User: The target is an HTH cro/C1-type domain-containing protein, possibly just one domain of it, and the binder is an antibody Fv. Where do they meet?

Target: MASLGYGYYPTHPGEVLKDELEARGISQRKFADSIGMGYSVLNEILNGRRSMTTTSALIFEAALNVPADALMRLQLKYDMQTARKNTTLADRLKKIAQTAAVL

Starting design: VH: EVQLVESGGGLVQPGGSLKLSCAASGFTLSDYHINWVRQAPGKGLEWVARIFSKRLFYDTYYADSVKDRFTISRDDSKNTAYLQMNNLKTEDTAVYYCARVGTYKPSSFDYWGQGTLVTVSS VL: QTVVTQEPSLTVSPGGTVTLTCGSSTGAINDLIRINWVQQKPGQAPRGLIGSTNKRDSGTPARFSGSLLGGKAALTLSGVQPEDEAEYYCLLSLAYSNVFGGGTKLTVL

Model: The site is mostly helical. It offers nonpolar V16, I26, F31 and L74, charged D19, E20, K30, E61 and R73, and a loop carrying N65 and P67. Every structure and binding effect discussed here is computed, not measured.

Binder residues are marked VH or VL, and unmarked residues are the target's. Numbering runs sequentially along each chain, without an antibody scheme. Each step modifies the template, meaning the best design so far.

User: VH R55 touches T11 and V16 and forms a salt bridge with D19. VL L32 lies against I26, F31 and A63, its backbone hydrogen-bonded to R24. Does VH R55F with VL L32E strengthen binding?

Model: No, predicted binding gets far weaker, and no reliable pose emerges. Removing a salt bridge while putting a charge against a nonpolar patch could explain it, though the two effects can't be separated.

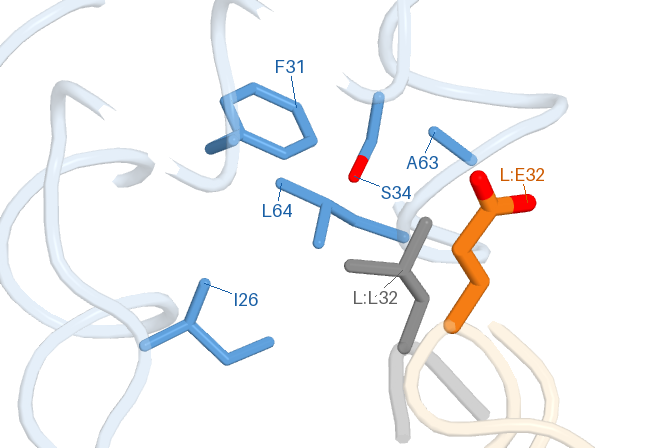
VL L32E overlaid on the earlier pose, with the old side chain gray, the new one orange, and target I26, F31, A63 and L64 blue. Dashes in these pictures mark polar contacts in a single prediction; only those that persist from model to model count as bonds in the text.

User: VL S93, in CDR-L3, only grazes N65. Would VL S93Q hurt binding?

Model: No, it's actually predicted to help, and it joins the template. The glutamine still only grazes N65. Elsewhere, VH Y61 meets P67 and VL R34 meets R24, while VH R55 leaves T11, so the benefit may be indirect.

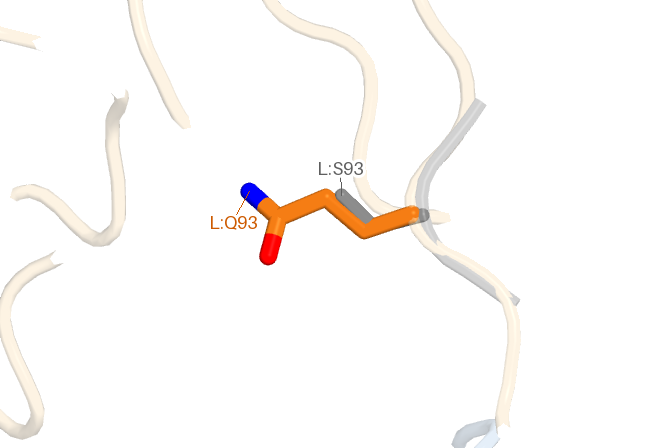
VL S93Q, with no target residue near enough to draw.

User: VL A95 sits against N65 and P67, with a backbone hydrogen bond to N65. Claim: VL A95V binds better than the template. Agree or disagree?

Model: Disagree; it's predicted to bind worse. Valine also reaches E61 but loses the hydrogen bond, although VL Q93 picks one up with N65. The extra bulk probably shifts how the loop sits.

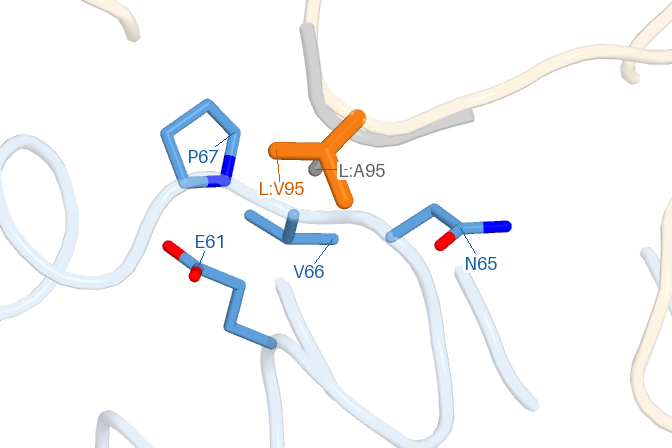
VL A95V beside target E61, N65, V66 and P67.

User: VH L56, in CDR-H2, rests on V16. Does VH L56E strengthen binding?

Model: No, computed binding is far weaker, with no dependable pose. A carboxylate likely pays heavily for shedding water against this nonpolar surface.

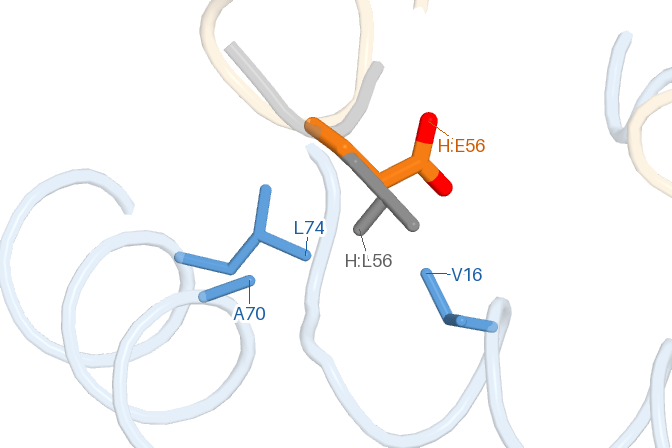
VH L56E near target V16, A70 and L74.

User: VH P106, in CDR-H3, has no lasting target contact. Would VH P106G hurt?

Model: No, it's expected to help, so the template takes it. Glycine makes no lasting contact either, but VH Y104 gains packing and a hydrogen bond with E22, and VH R55 regains T11, while VH K105 leaves A23. Replacing rigid proline may let the loop settle differently.

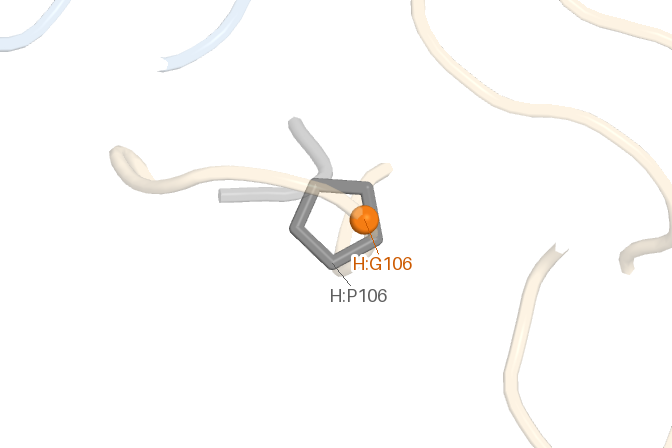
VH P106G, with no target residue within drawing range.

User: VH F57, in CDR-H2, leans on R73 and L74. Claim: VH F57R is a better binder. Agree or disagree?

Model: Disagree; modelled binding is worse. Arginine keeps L74 but trades R73 for K77, bringing two positive charges together. Losing the ring's fit is a likely cost, and repulsion may add to it.

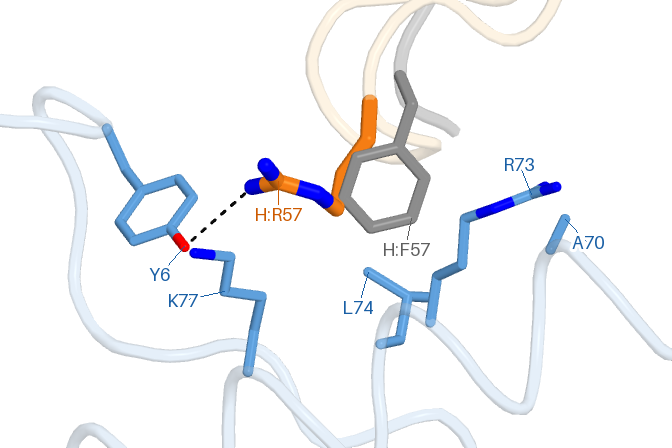
VH F57R among target A70, R73, L74 and K77.

User: Neither VH V101 in CDR-H3 nor VL I35 in CDR-L1 consistently touches the target. Does VH V101I with VL I35L strengthen binding?

Model: Yes, predicted binding strengthens, and both enter the template. Neither new residue holds a target contact, while VH Y61 leaves P67 and VH Y104 leaves E22. The contacts don't explain the gain, and neither change can take sole credit.

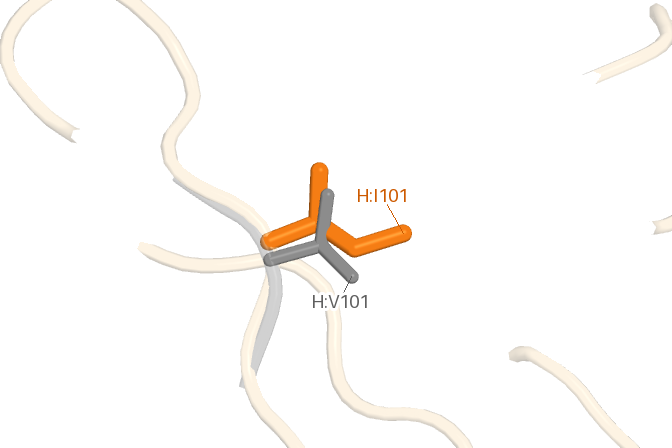
VH V101I, with no target residue close enough to show.

User: VH F57 now covers A70, R73 and L74. Would VH F57V hurt?

Model: Yes, it's predicted to hurt badly. Valine retains only L74, and VH D59 takes up contact with A70. The short, branched side chain probably can't span the surface the ring covers.

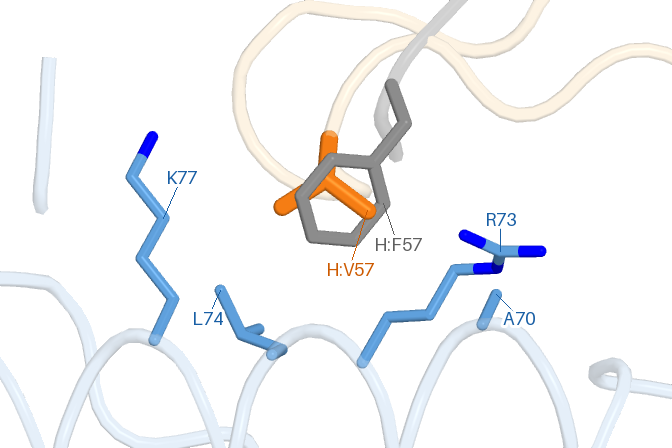
VH F57V facing target A70, R73, L74 and K77.

User: VH R55 contacts T11, V16 and D19. VL Y96 touches P67 and E61, hydrogen-bonding to the latter. Claim: VH R55K with VL Y96L beats the template. Agree or disagree?

Model: Disagree; it's predicted to bind far worse. Lysine keeps V16 and the D19 salt bridge but loses T11. Leucine keeps both neighbors but has no hydroxyl to bond with E61, and the adjacent CDR-L3 residues lose packing. Either change could be responsible, but conserving the charge doesn't protect this pair.

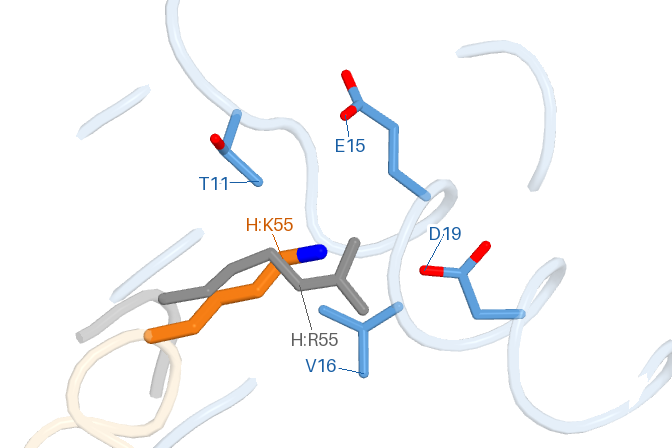
VH R55K beside target T11, E15, V16 and D19.

User: The VH F57 ring lies on A70, L74 and positively charged R73. Does VH F57E strengthen binding?

Model: No, computed binding gets weaker. Glutamate keeps L74 and forms a salt bridge with K77, but gives up A70 and R73. Since both charges fare worse here, the ring's packing seems to matter more than charge pairing.

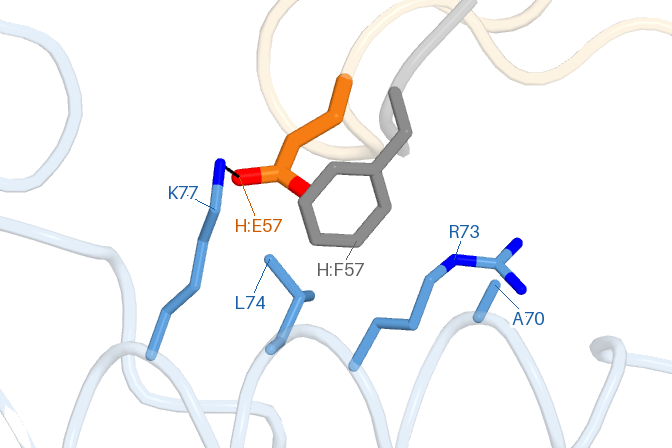
VH F57E near target A70, R73, L74 and K77.

User: VL I33 brushes R24 and N65. VL A95 nestles against E61, N65 and P67, with its backbone bond to N65. Would VL I33T with VL A95L hurt?

Model: Yes, the pair is predicted to hurt. Threonine has no stable contact. Leucine adds V66 but loses the backbone bond, and VL Y96 lets go of E61. Crowding would fit the earlier valine result, though VL I33T may contribute.

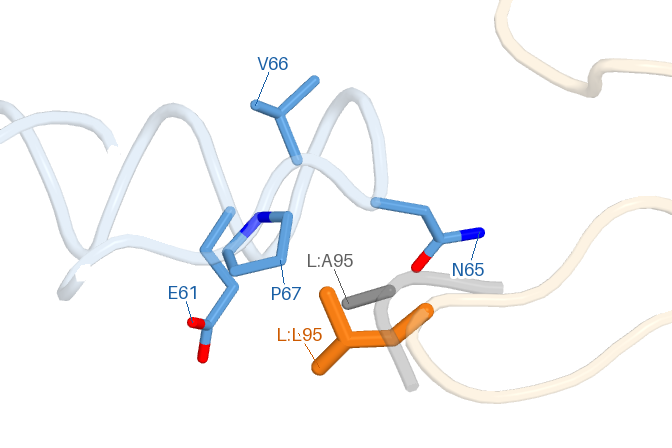
VL A95L alongside target E61, N65, V66 and P67.

User: VH F52 rests on P67, and VL S52, in CDR-L2, on R24. Claim: VH F52L with VL S52G binds better. Agree or disagree?

Model: Disagree; modelled binding is far worse. Neither replacement stays in touch with the target. Both smaller residues presumably fall short of their partners, but their shares of the loss are unknown.

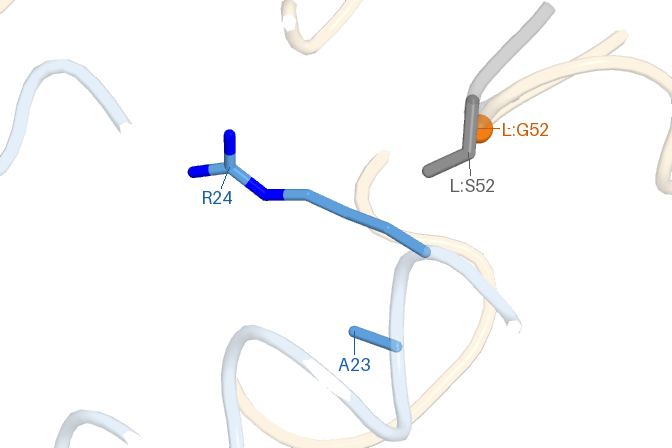
VL S52G near target A23 and R24.

User: VH R55 touches T11 and V16 and pairs with D19, while VH Y104 now has no persistent contact. Does VH R55M with VH Y104N strengthen binding?

Model: No, predicted binding weakens. Methionine touches Y6, T11 and V16 but can't form the salt bridge. Asparagine just skims A23, and VH L56 loses V16. Nonpolar contact may not make up for the charge pair, although this step doesn't isolate that.

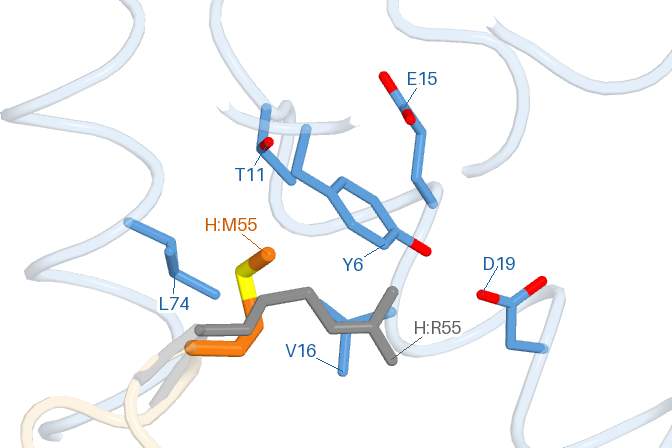
VH R55M among target Y6, T11, V16 and D19.

User: VL R34, in CDR-L1, forms a salt bridge with E20 but also lies against like-charged R24. Would VL R34W hurt?

Model: Yes, it's predicted to hurt a great deal. Tryptophan touches both E20 and R24, with no salt bridge. This single change suggests that pairing with E20 outweighs any repulsion from R24.

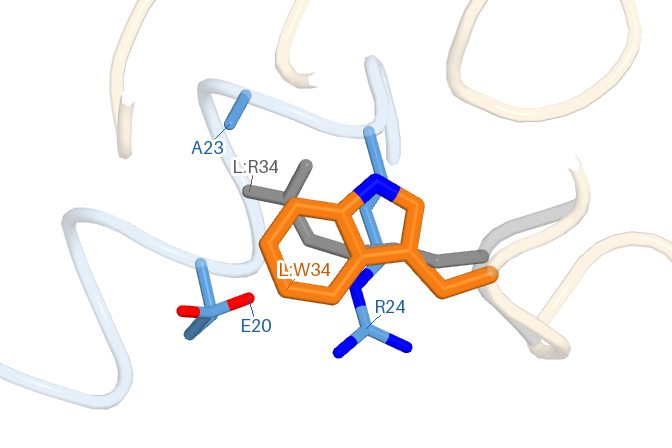
VL R34W beside target E20, A23 and R24.

User: VH F57 spans A70, R73 and L74, while VL K55 lightly touches A23, R24 and G25. Claim: VH F57W with VL K55N improves on the template. Agree or disagree?

Model: Disagree; it's expected to bind worse. Tryptophan swaps all three partners for K77, and asparagine holds no contact. The larger ring may not fit where phenylalanine does, though the VL change could also matter.

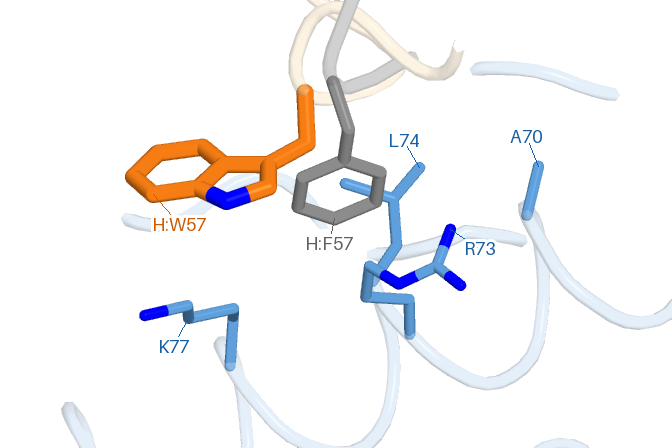
VH F57W with target A70, R73, L74 and K77.

User: VH R55 engages T11, V16 and D19, and VL L94 lies against N65. Does VH R55V with VL L94T strengthen binding?

Model: No, computed binding is far weaker. Valine touches T11, V16 and L74 but offers D19 no charge. Threonine hardly reaches N65, and the backbone bond to N65 passes from VL A95 to VL Q93. Losses at either patch could account for the drop.

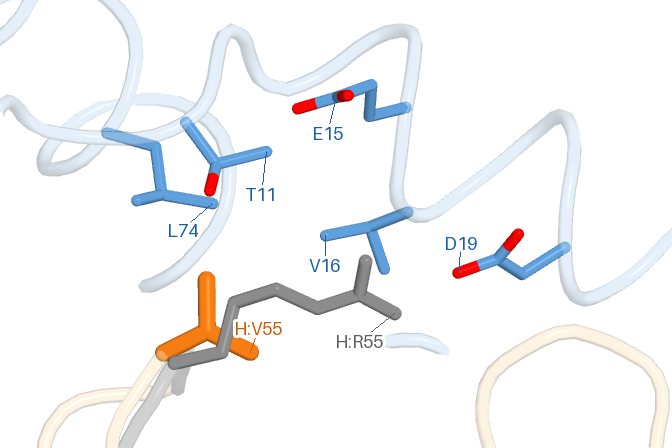
VH R55V near target T11, V16, D19 and L74.

User: VH L56 touches V16, and VL A95 fits against E61, N65 and P67, bonding to N65. Would VH L56M with VL A95Y hurt?

Model: Yes, it's predicted to hurt severely, leaving no trustworthy pose to read contacts from. Tyrosine may be too bulky, in line with valine and leucine at that position, but the methionine can't be ruled out.

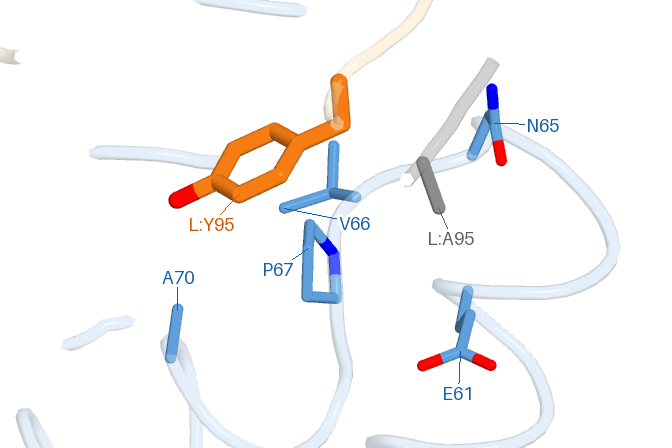
VL A95Y near target E61, N65, V66, P67 and A70.

User: Which design comes out best overall?

Model: The template carrying VH V101I, VH P106G, VL S93Q and VL I35L: VH: EVQLVESGGGLVQPGGSLKLSCAASGFTLSDYHINWVRQAPGKGLEWVARIFSKRLFYDTYYADSVKDRFTISRDDSKNTAYLQMNNLKTEDTAVYYCARIGTYKGSSFDYWGQGTLVTVSS VL: QTVVTQEPSLTVSPGGTVTLTCGSSTGAINDLIRLNWVQQKPGQAPRGLIGSTNKRDSGTPARFSGSLLGGKAALTLSGVQPEDEAEYYCLLQLAYSNVFGGGTKLTVL

It is predicted to bind far better than the start, with a confidently modelled interface. None of the four changed residues makes a firm target contact, so any contribution they make is probably indirect.

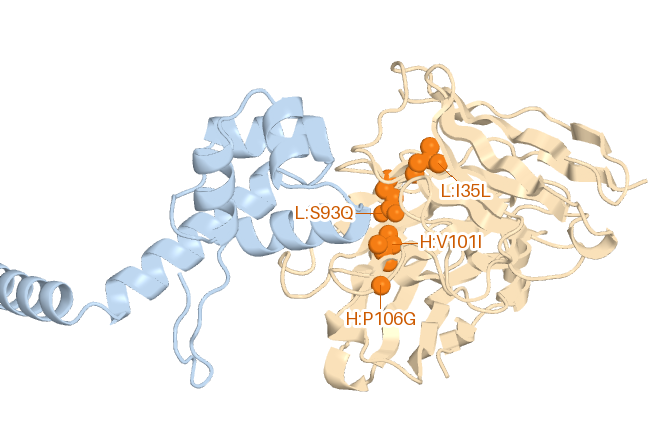
The whole final complex, with the target pale blue, the binder pale orange, and side chains that differ from the start as orange spheres.

User: What does this target want from a binder?

Model: The predictions favor well-fitted nonpolar side chains flanked by charge pairs. In CDR-H2, that means leucine at VH 56 against V16 and phenylalanine at VH 57 across A70, R73 and L74. In CDR-L1, it means arginine at VL 34 for E20. In CDR-L3, a small alanine at VL 95 suits the target's loop, with its backbone bonded to N65.

Paired changes give less direct support for VH R55 at D19, VH F52 on P67, VL L32 on I26 and F31, VL S52 on R24, VL L94 on N65 and the VL Y96 hydroxyl at E61. The modelled salt bridges from VH D59 to R73 and VL D31 to K30 persist, but no step tests them.

The predictions disfavor charge at VH 56 or VH 57, a short side chain at VH 57, added bulk at VL 95, and trading the E20 salt bridge for packing. They favor keeping the main contact residues and adjusting the loop positions around them.